User: The target is the UPF0102 protein RVIR1_12640 from Pseudomonadota, or possibly one domain of it. Where does this 75-residue minibinder sit on it?

Target: MALISKNLGKQAEDFAYRYLKAQGLCLITRNYACRLGEIDLIMQDKEMLVFVEVRYRQQHRFGHSLETVDAYKQTKLIKTAEYYLQSNPRFAEIPCRFDVLGISAGKPSSLLQKLRPSQHYPAQVEWLKNAFSR

Starting binder: MSPAFRRRADRVERLVSMLKRELEKRETPLAAYLLFLAEQLMNDLEELRHNPFDEFLDEVEEDAREIRIIVRMTQ

A model of the two together, with the target as the first chain:
Amino acid sequence: MALISKNLGKQAEDFAYRYLKAQGLCLITRNYACRLGEIDLIMQDKEMLVFVEVRYRQQHRFGHSLETVDAYKQTKLIKTAEYYLQSNPRFAEIPCRFDVLGISAGKPSSLLQKLRPSQHYPAQVEWLKNAFSR
Amino acid sequence: MSPAFRRRADRVERLVSMLKRELEKRETPLAAYLLFLAEQLMNDLEELRHNPFDEFLDEVEEDAREIRIIVRMTQ
């Protein structure tokens, strides 16, 4: 079961990359790490650098608000991103933001009910832009 | 695991694999999510090879067929 849990994390990050790419973002790097912490995805949205935290939820809970990143994790992400920017001068002066992308497994039949023009797929995918700030 | 269960699981796995290959070609947000679901079905099939259970395989197969319907509808 440990291999299955490891696969889920990777699969969620693979999804997040494909999803954000399909939304028009370009990949800068994946799984950036330093002694201060880790960042799942670093993407670029036009002129803005986007630091992405990927969250996998085993089940979607109806009626619950979007999952937030706790203050400790936020601080680590911010410090890690600052170190990244210092280490990559080409990005040092461009605007940046922190996004959270959540994914849960759901039944495909629920998507069949939602395949209409203008429908989003938000029940199983939650993309919180500017989830927190520096 | 019985040979009949194995042959059925193999057929379902081939369906899911085909769906994954098609979804990997698409660059839409829906395709990204359907590919994630297909990956969960592959995880389920691996579990079923260690713990065969007809009703679980029934659910996996139905989910695979529903993904196929969505894939056909959204080309």

Advisor: It covers a target helix bearing Gln11, Phe15, Arg18 and Tyr19, the strand residues Tyr56, Ile103 and Val125, and a loop and helix spanning Ser104 to Leu115. The binder's second helix lays Tyr33 and Phe36 against this surface, while its third meets the target from Lys107 onward. All structures and binding effects here are model predictions, not experimental findings.

User: What happens with the binder mutations Glu27 to Ile and Ile67 to Phe?

Advisor: Predicted binding is far weaker. Originally, loop residue Glu27 grazes target Ala22, and Ile67 in the third helix rests on target Pro108. A phenyl ring may crowd that proline, but the mutant cannot be placed reliably, and neither mutation can be blamed separately.

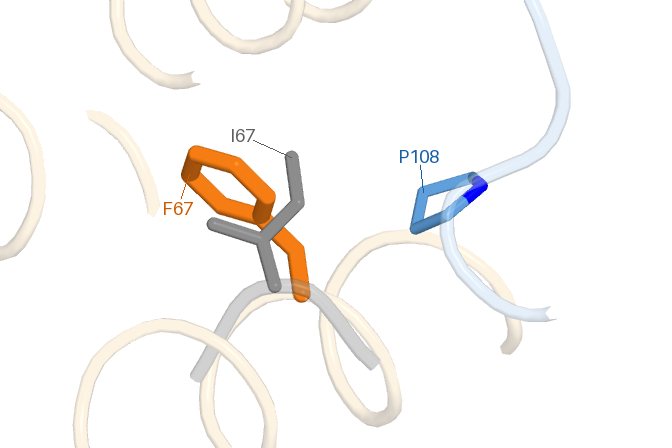
Ile67 to Phe is overlaid on the earlier pose by target Pro108, with the old side chain gray, the new orange and the target blue. Throughout, dashed lines are the polar contacts of just the one model drawn; the text goes by what most predictions agree on, which may be fewer bonds.

User: What about Asn43 to Thr?

Advisor: Predicted affinity decreases. Either side chain at this second-helix position hydrogen-bonds to target Gln11, but the mutant loses the bond from binder Gln40 to that residue. Threonine may hold Gln11 in an orientation less suited to sharing.

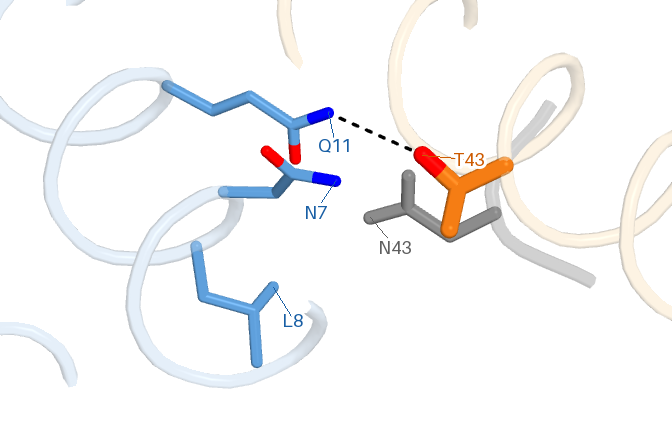
Asn43 to Thr is shown with target Asn7, Leu8 and Gln11.

User: And Leu37 to Gln?

Advisor: This is predicted to diminish binding sharply. Leu37, in the second helix, only brushes target Ala105, Gly106, Pro108 and Leu111, yet the mutant has no dependable binding pose. A polar amide may be costly in these largely nonpolar surroundings.

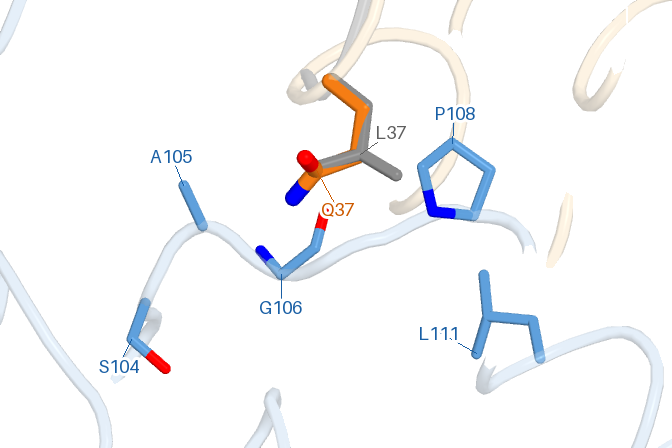
Leu37 to Gln is overlaid on the earlier pose near target Ala105, Gly106, Pro108 and Leu111.

User: Suppose Leu37 to Gln comes with Gln40 to Asn?

Advisor: Predicted binding is again far weaker, and the binder's placement is uncertain. The shorter Asn40 might not reach target Gln11 as Gln40 does, but the mutation at 37 causes a large loss by itself.

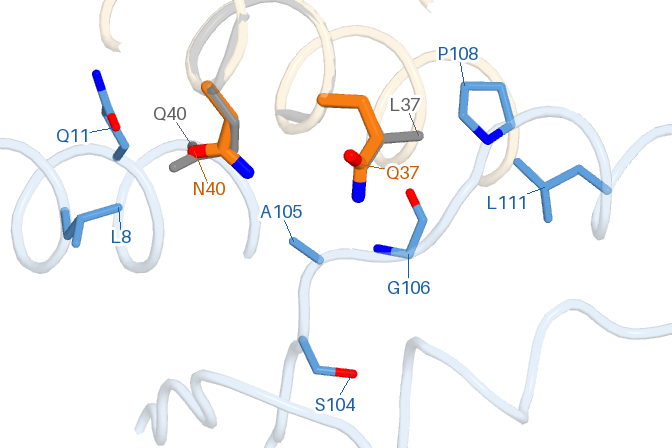
Leu37 to Gln and Gln40 to Asn are overlaid on the earlier pose near target Gln11, Ala105 and Pro108.

User: How do Glu27 to Asn and Thr74 to Ile fare?

Advisor: Predicted affinity is essentially unchanged. Asn27 skims target Ala22, as glutamate does, and also Lys21, while position 74 in the third helix makes no lasting contact either way. The starting binder remains the best design so far.

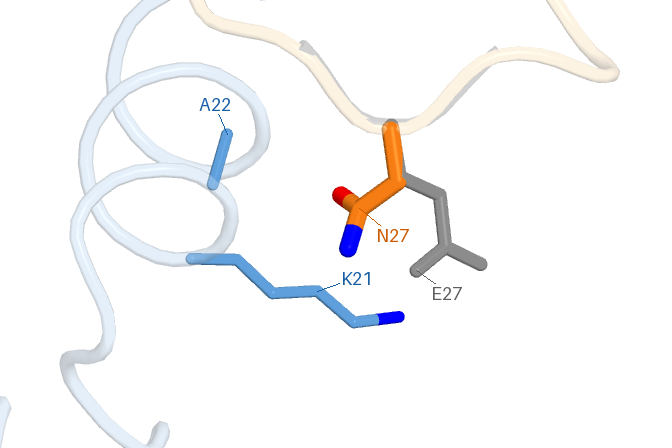
Glu27 to Asn is shown beside target Lys21 and Ala22.

User: What about Met18 to Ala with Glu66 to Ala?

Advisor: Together they are predicted to boost binding. In the third helix, Glu66 touches target Ser109 and hydrogen-bonds to its backbone. Ala66 instead sits against target Pro108, as binder Leu37 now does, so a small side chain may allow a closer fit. Position 18 in the first helix has no steady target contact, but could contribute indirectly. Both mutations carry forward.

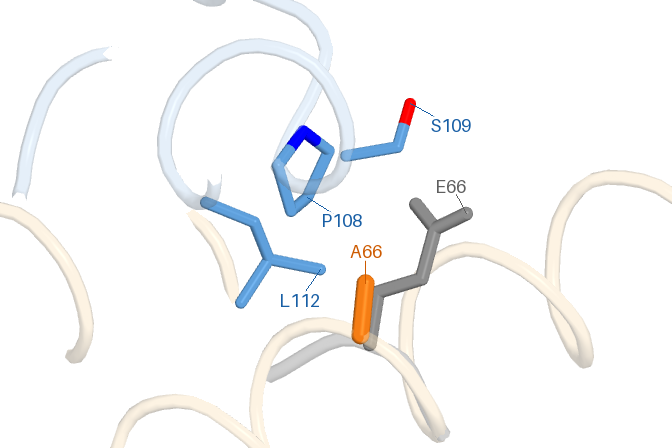
Glu66 to Ala is shown with target Pro108, Ser109 and Leu112.

User: And Leu35 to Ile?

Advisor: Predicted affinity increases. Both side chains lie against target Arg18, but the neighbouring binder Phe36 gains contact with target Ala105. Isoleucine branches nearer the backbone, which may subtly adjust how the second helix sits. This becomes the best design so far.

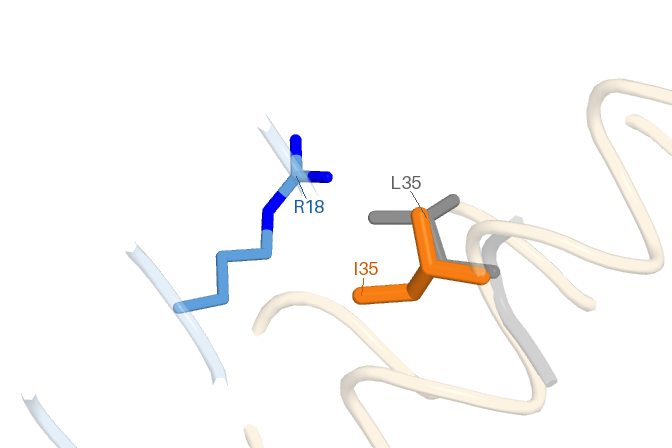
Leu35 to Ile is shown against target Arg18.

User: What do Gln40 to Val and Asn51 to Gly do?

Advisor: Predicted binding is stronger. Position 40 in the second helix trades its hydrogen bond to target Gln11 for nonpolar contact with target Leu8 and Ala105. Covering those side chains plausibly pays more than a bond that competes with water. Loop position 51 has no steady target contact, though glycine could ease the turn, so the credit cannot be divided. Both join the best design so far.

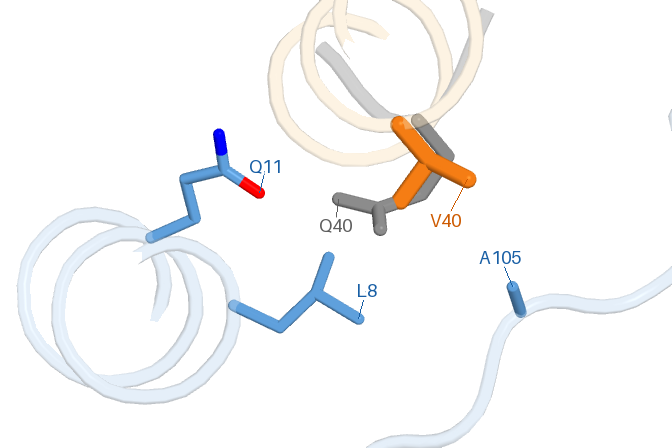
Gln40 to Val is shown with target Leu8, Gln11 and Ala105.

User: What does Leu37 to Gln do in this background?

Advisor: It is predicted to diminish binding. Leu37 now nestles against target Ala105 and Pro108, whereas glutamine only grazes that stretch. Binder Tyr33 also loses its hydrogen bonds to the backbone of target Ser104 and Gly106, suggesting that leucine, one helical turn away, helps align the tyrosine with the loop.

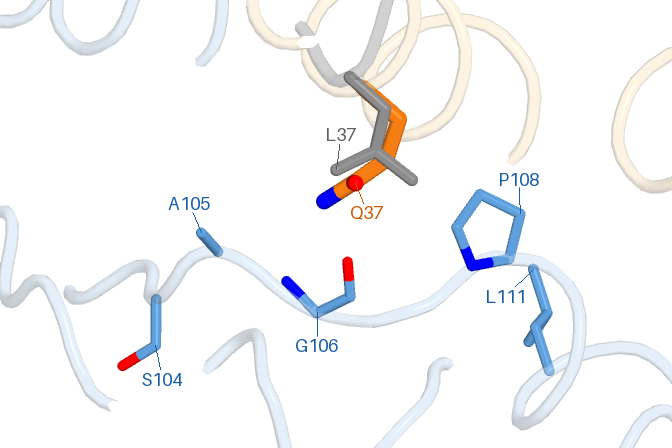
Leu37 to Gln is shown near target Ser104, Ala105, Gly106 and Pro108.

User: And Phe5 to Val together with Leu37 to Gln?

Advisor: Predicted affinity decreases. Position 5 in the first helix makes no lasting target contact. Gln37 keeps target Pro108 and swaps Ala105 for Gly106, while binder Tyr33 loses the same backbone bonds and its contact with target Phe15. This resembles the effect of Gln37 alone.

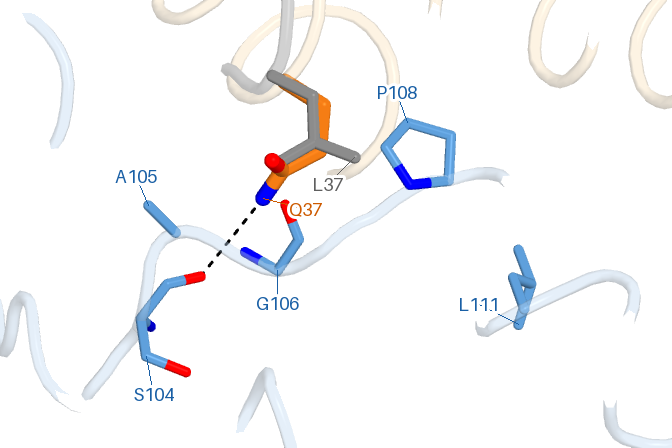
Leu37 to Gln is shown with target Ala105, Gly106, Pro108 and Leu111.

User: How about Met73 to Glu?

Advisor: Predicted binding stays about level. Methionine at this third-helix position lightly touches target Leu112, and glutamate lightly touches target Leu115. A charge at the rim can probably stay in water. The mutation is not kept.

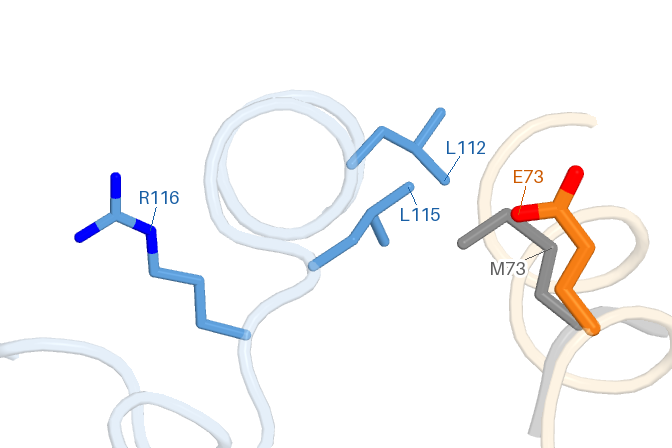
Met73 to Glu is shown near target Leu112, Leu115 and Arg116.

User: And Asp44 to Gln?

Advisor: There is no appreciable change in predicted affinity. Neither side chain at this second-helix position steadily engages the target. Binder Tyr33 loses contact with target Pro122, and binder Ala66 with target Ser109, so those contacts seem dispensable. Asp44 stays.

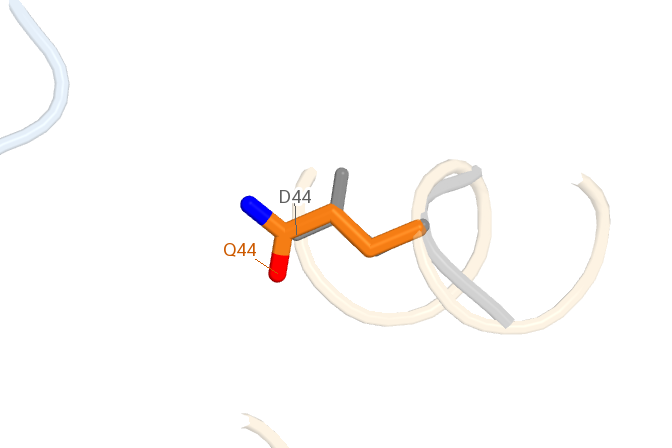
Asp44 to Gln is shown with no target residue close enough to draw.

User: What happens with Glu24 to Asp and Phe36 to Leu?

Advisor: Predicted binding is much weaker. Phe36 lies among target Gln11, Ala12, Phe15, Tyr56, Ile103 and Ala105, and leucine keeps only Gln11, Ala12 and Tyr56. The binder shifts and finds new contacts, including a hydrogen bond from its Glu39 to target Asn7, but its Tyr33 leaves target Ile103 and Val125. An underfilled pocket is the likely cause, although position 24 in the first helix also loses a faint touch on target Arg18.

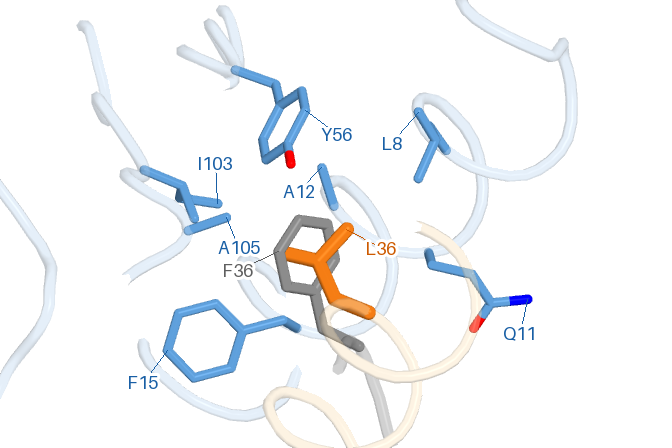
Phe36 to Leu is shown among target Gln11, Ala12, Phe15, Tyr56, Ile103 and Ala105.

User: What about Leu34 to Tyr with Ala66 to Lys?

Advisor: The pair is predicted to diminish binding greatly. Leu34 in the second helix grazes target Leu111, and Ala66 rests on target Pro108 and Ser109, but neither replacement holds a contact. The binder moves, and its Tyr33 loses both its backbone bonds and target Leu111. Either larger side chain could be spoiling a close fit.

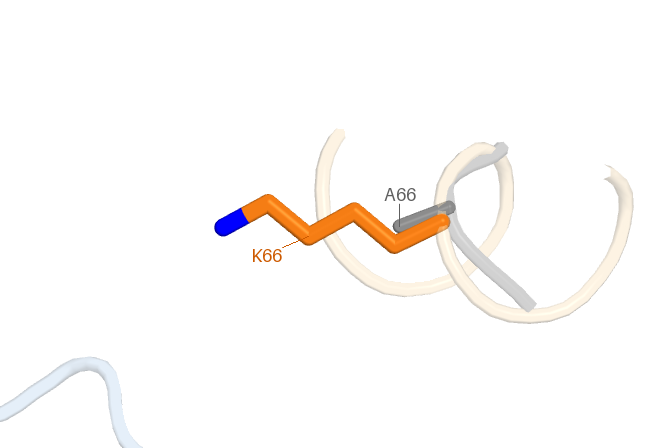
Ala66 to Lys is shown with the old binder overlaid on the new pose and no target residue near enough to draw.

User: And Arg7 to Glu with Leu37 to Gln?

Advisor: Predicted affinity decreases. Position 7 in the first helix has no steady target contact either way. Gln37 keeps target Pro108 but gives up Ala105, and binder Tyr33 again loses target Phe15 and the backbone bonds. The recurring pattern points to position 37.

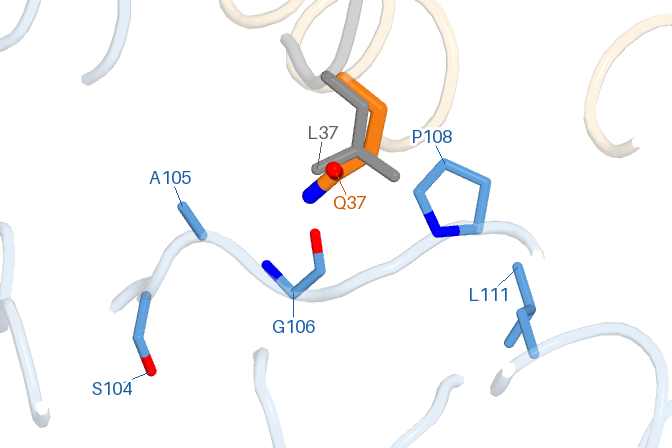
Leu37 to Gln is shown beside target Ser104, Ala105, Gly106 and Pro108.

User: How do Tyr33 to Val and Val40 to Tyr fare?

Advisor: Predicted binding is weaker. Tyr33 touches target Phe15, Ile103, Leu111, Pro122, Gln124 and Val125, besides bonding to the loop backbone. Valine, short and without a hydroxyl, reaches only target Phe15 and Tyr121. Tyr40 keeps target Leu8 and Ala105 and adds His60, so the loss more likely comes from position 33.

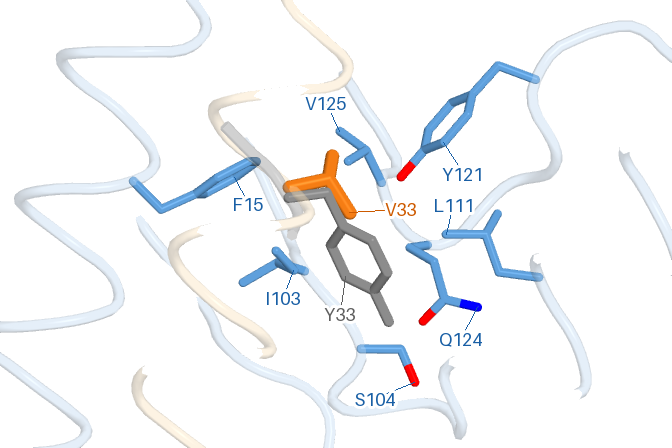
Tyr33 to Val is shown among target Phe15, Ile103, Leu111, Tyr121 and Val125.

User: What about Ile35 to Leu with Asp63 to Phe?

Advisor: Predicted affinity decreases steeply. Asp63 in the third helix forms a salt bridge with target Lys107. Phenylalanine touches target Gly106, Lys107, Pro108 and Leu111 but cannot pair with the charge. Nearby contacts rearrange, with binder Phe36 leaving target Ala105 and binder Leu37 moving from target Pro108 to Leu111. Leu35 still meets target Arg18 but undoes an earlier gain, so both mutations may contribute.

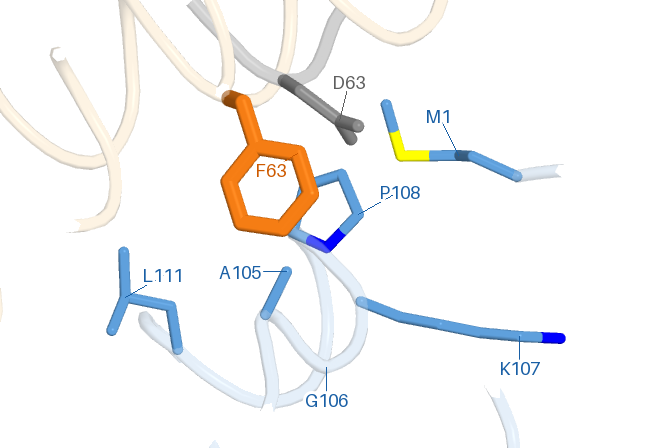
Asp63 to Phe is shown with target Gly106, Lys107, Pro108 and Leu111.

User: And Phe36 to Asp with Ile67 to Leu?

Advisor: Predicted binding is far weaker, and no trustworthy pose emerges. Aspartate would put a charge where the ring meets target Phe15 and Ile103, probably at a heavy cost in lost hydration. Any effect of reshaping position 67 against target Pro108 cannot be separated out.

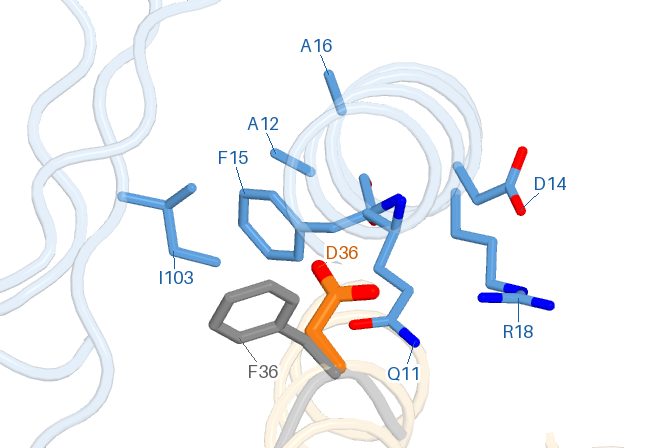
Phe36 to Asp is overlaid on the earlier pose near target Gln11, Ala12, Phe15 and Ile103.

User: What do Tyr33 to Met and Phe36 to Val do?

Advisor: They are predicted to diminish binding severely. The mutant cannot be docked with confidence, so its contacts are unknown. Both replacements are hydrophobic, which suggests that greasiness alone cannot stand in for the rings' shape and the tyrosine's hydrogen bonds.

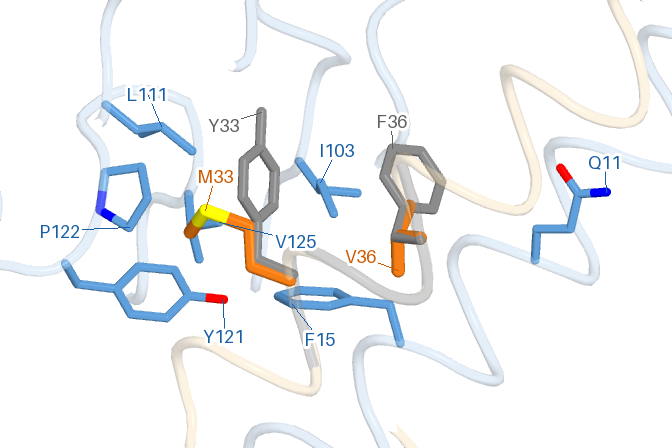
Tyr33 to Met and Phe36 to Val are overlaid on the earlier pose near target Phe15, Ile103, Leu111 and Val125.

User: Which design is best overall?

Advisor: It is the one carrying Met18 to Ala, Leu35 to Ile, Gln40 to Val, Asn51 to Gly and Glu66 to Ala. Its predicted binding is far stronger than the starting binder's, and its interface is modelled with confidence.

Final binder: MSPAFRRRADRVERLVSALKRELEKRETPLAAYLIFLAEVLMNDLEELRHGPFDEFLDEVEEDARAIRIIVRMTQ

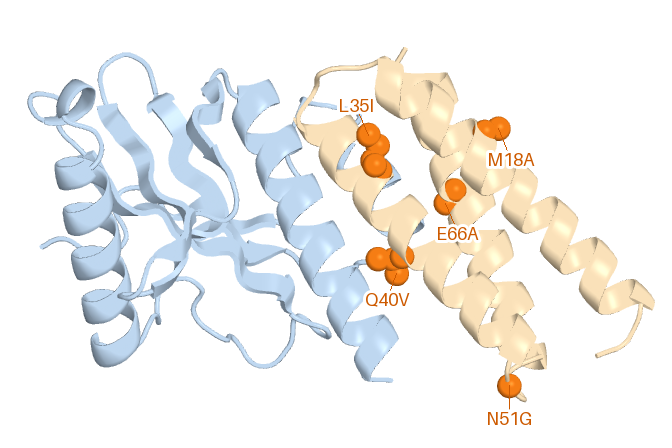
The whole final complex is shown with the target pale blue, the binder pale orange and the side chains that differ from the start as orange spheres.

User: What does this target want from a binder?

Advisor: The predictions favor an aromatic centre on the binder's second helix. Phe36 fills the space by target Ala12, Phe15, Tyr56 and Ile103, while Tyr33 combines broad packing with hydrogen bonds to the backbone of target Ser104 and Gly106. Around them, aliphatic side chains do well: Leu37 against target Ala105 and Pro108, Ile35 against target Arg18, and Val40 against target Leu8 and Ala105.

On the third helix, the favored design pairs Asp63 with target Lys107, sets the small Ala66 and Ile67 against target Pro108, and lays Ile70 on target Leu111, Leu112 and Leu115. The preferences at binder positions 35 and 37, and for Asn over Thr at 43, rest on single mutations. The others are inferred from paired mutations or contacts alone.

The predictions disfavor glutamine at binder position 37, as well as mutants that remove either central ring, put a charge at 36, or bring bulky side chains to 63, 66 or 67. Peripheral positions such as 44, 73 and 74 appear to accept change with little effect on predicted binding.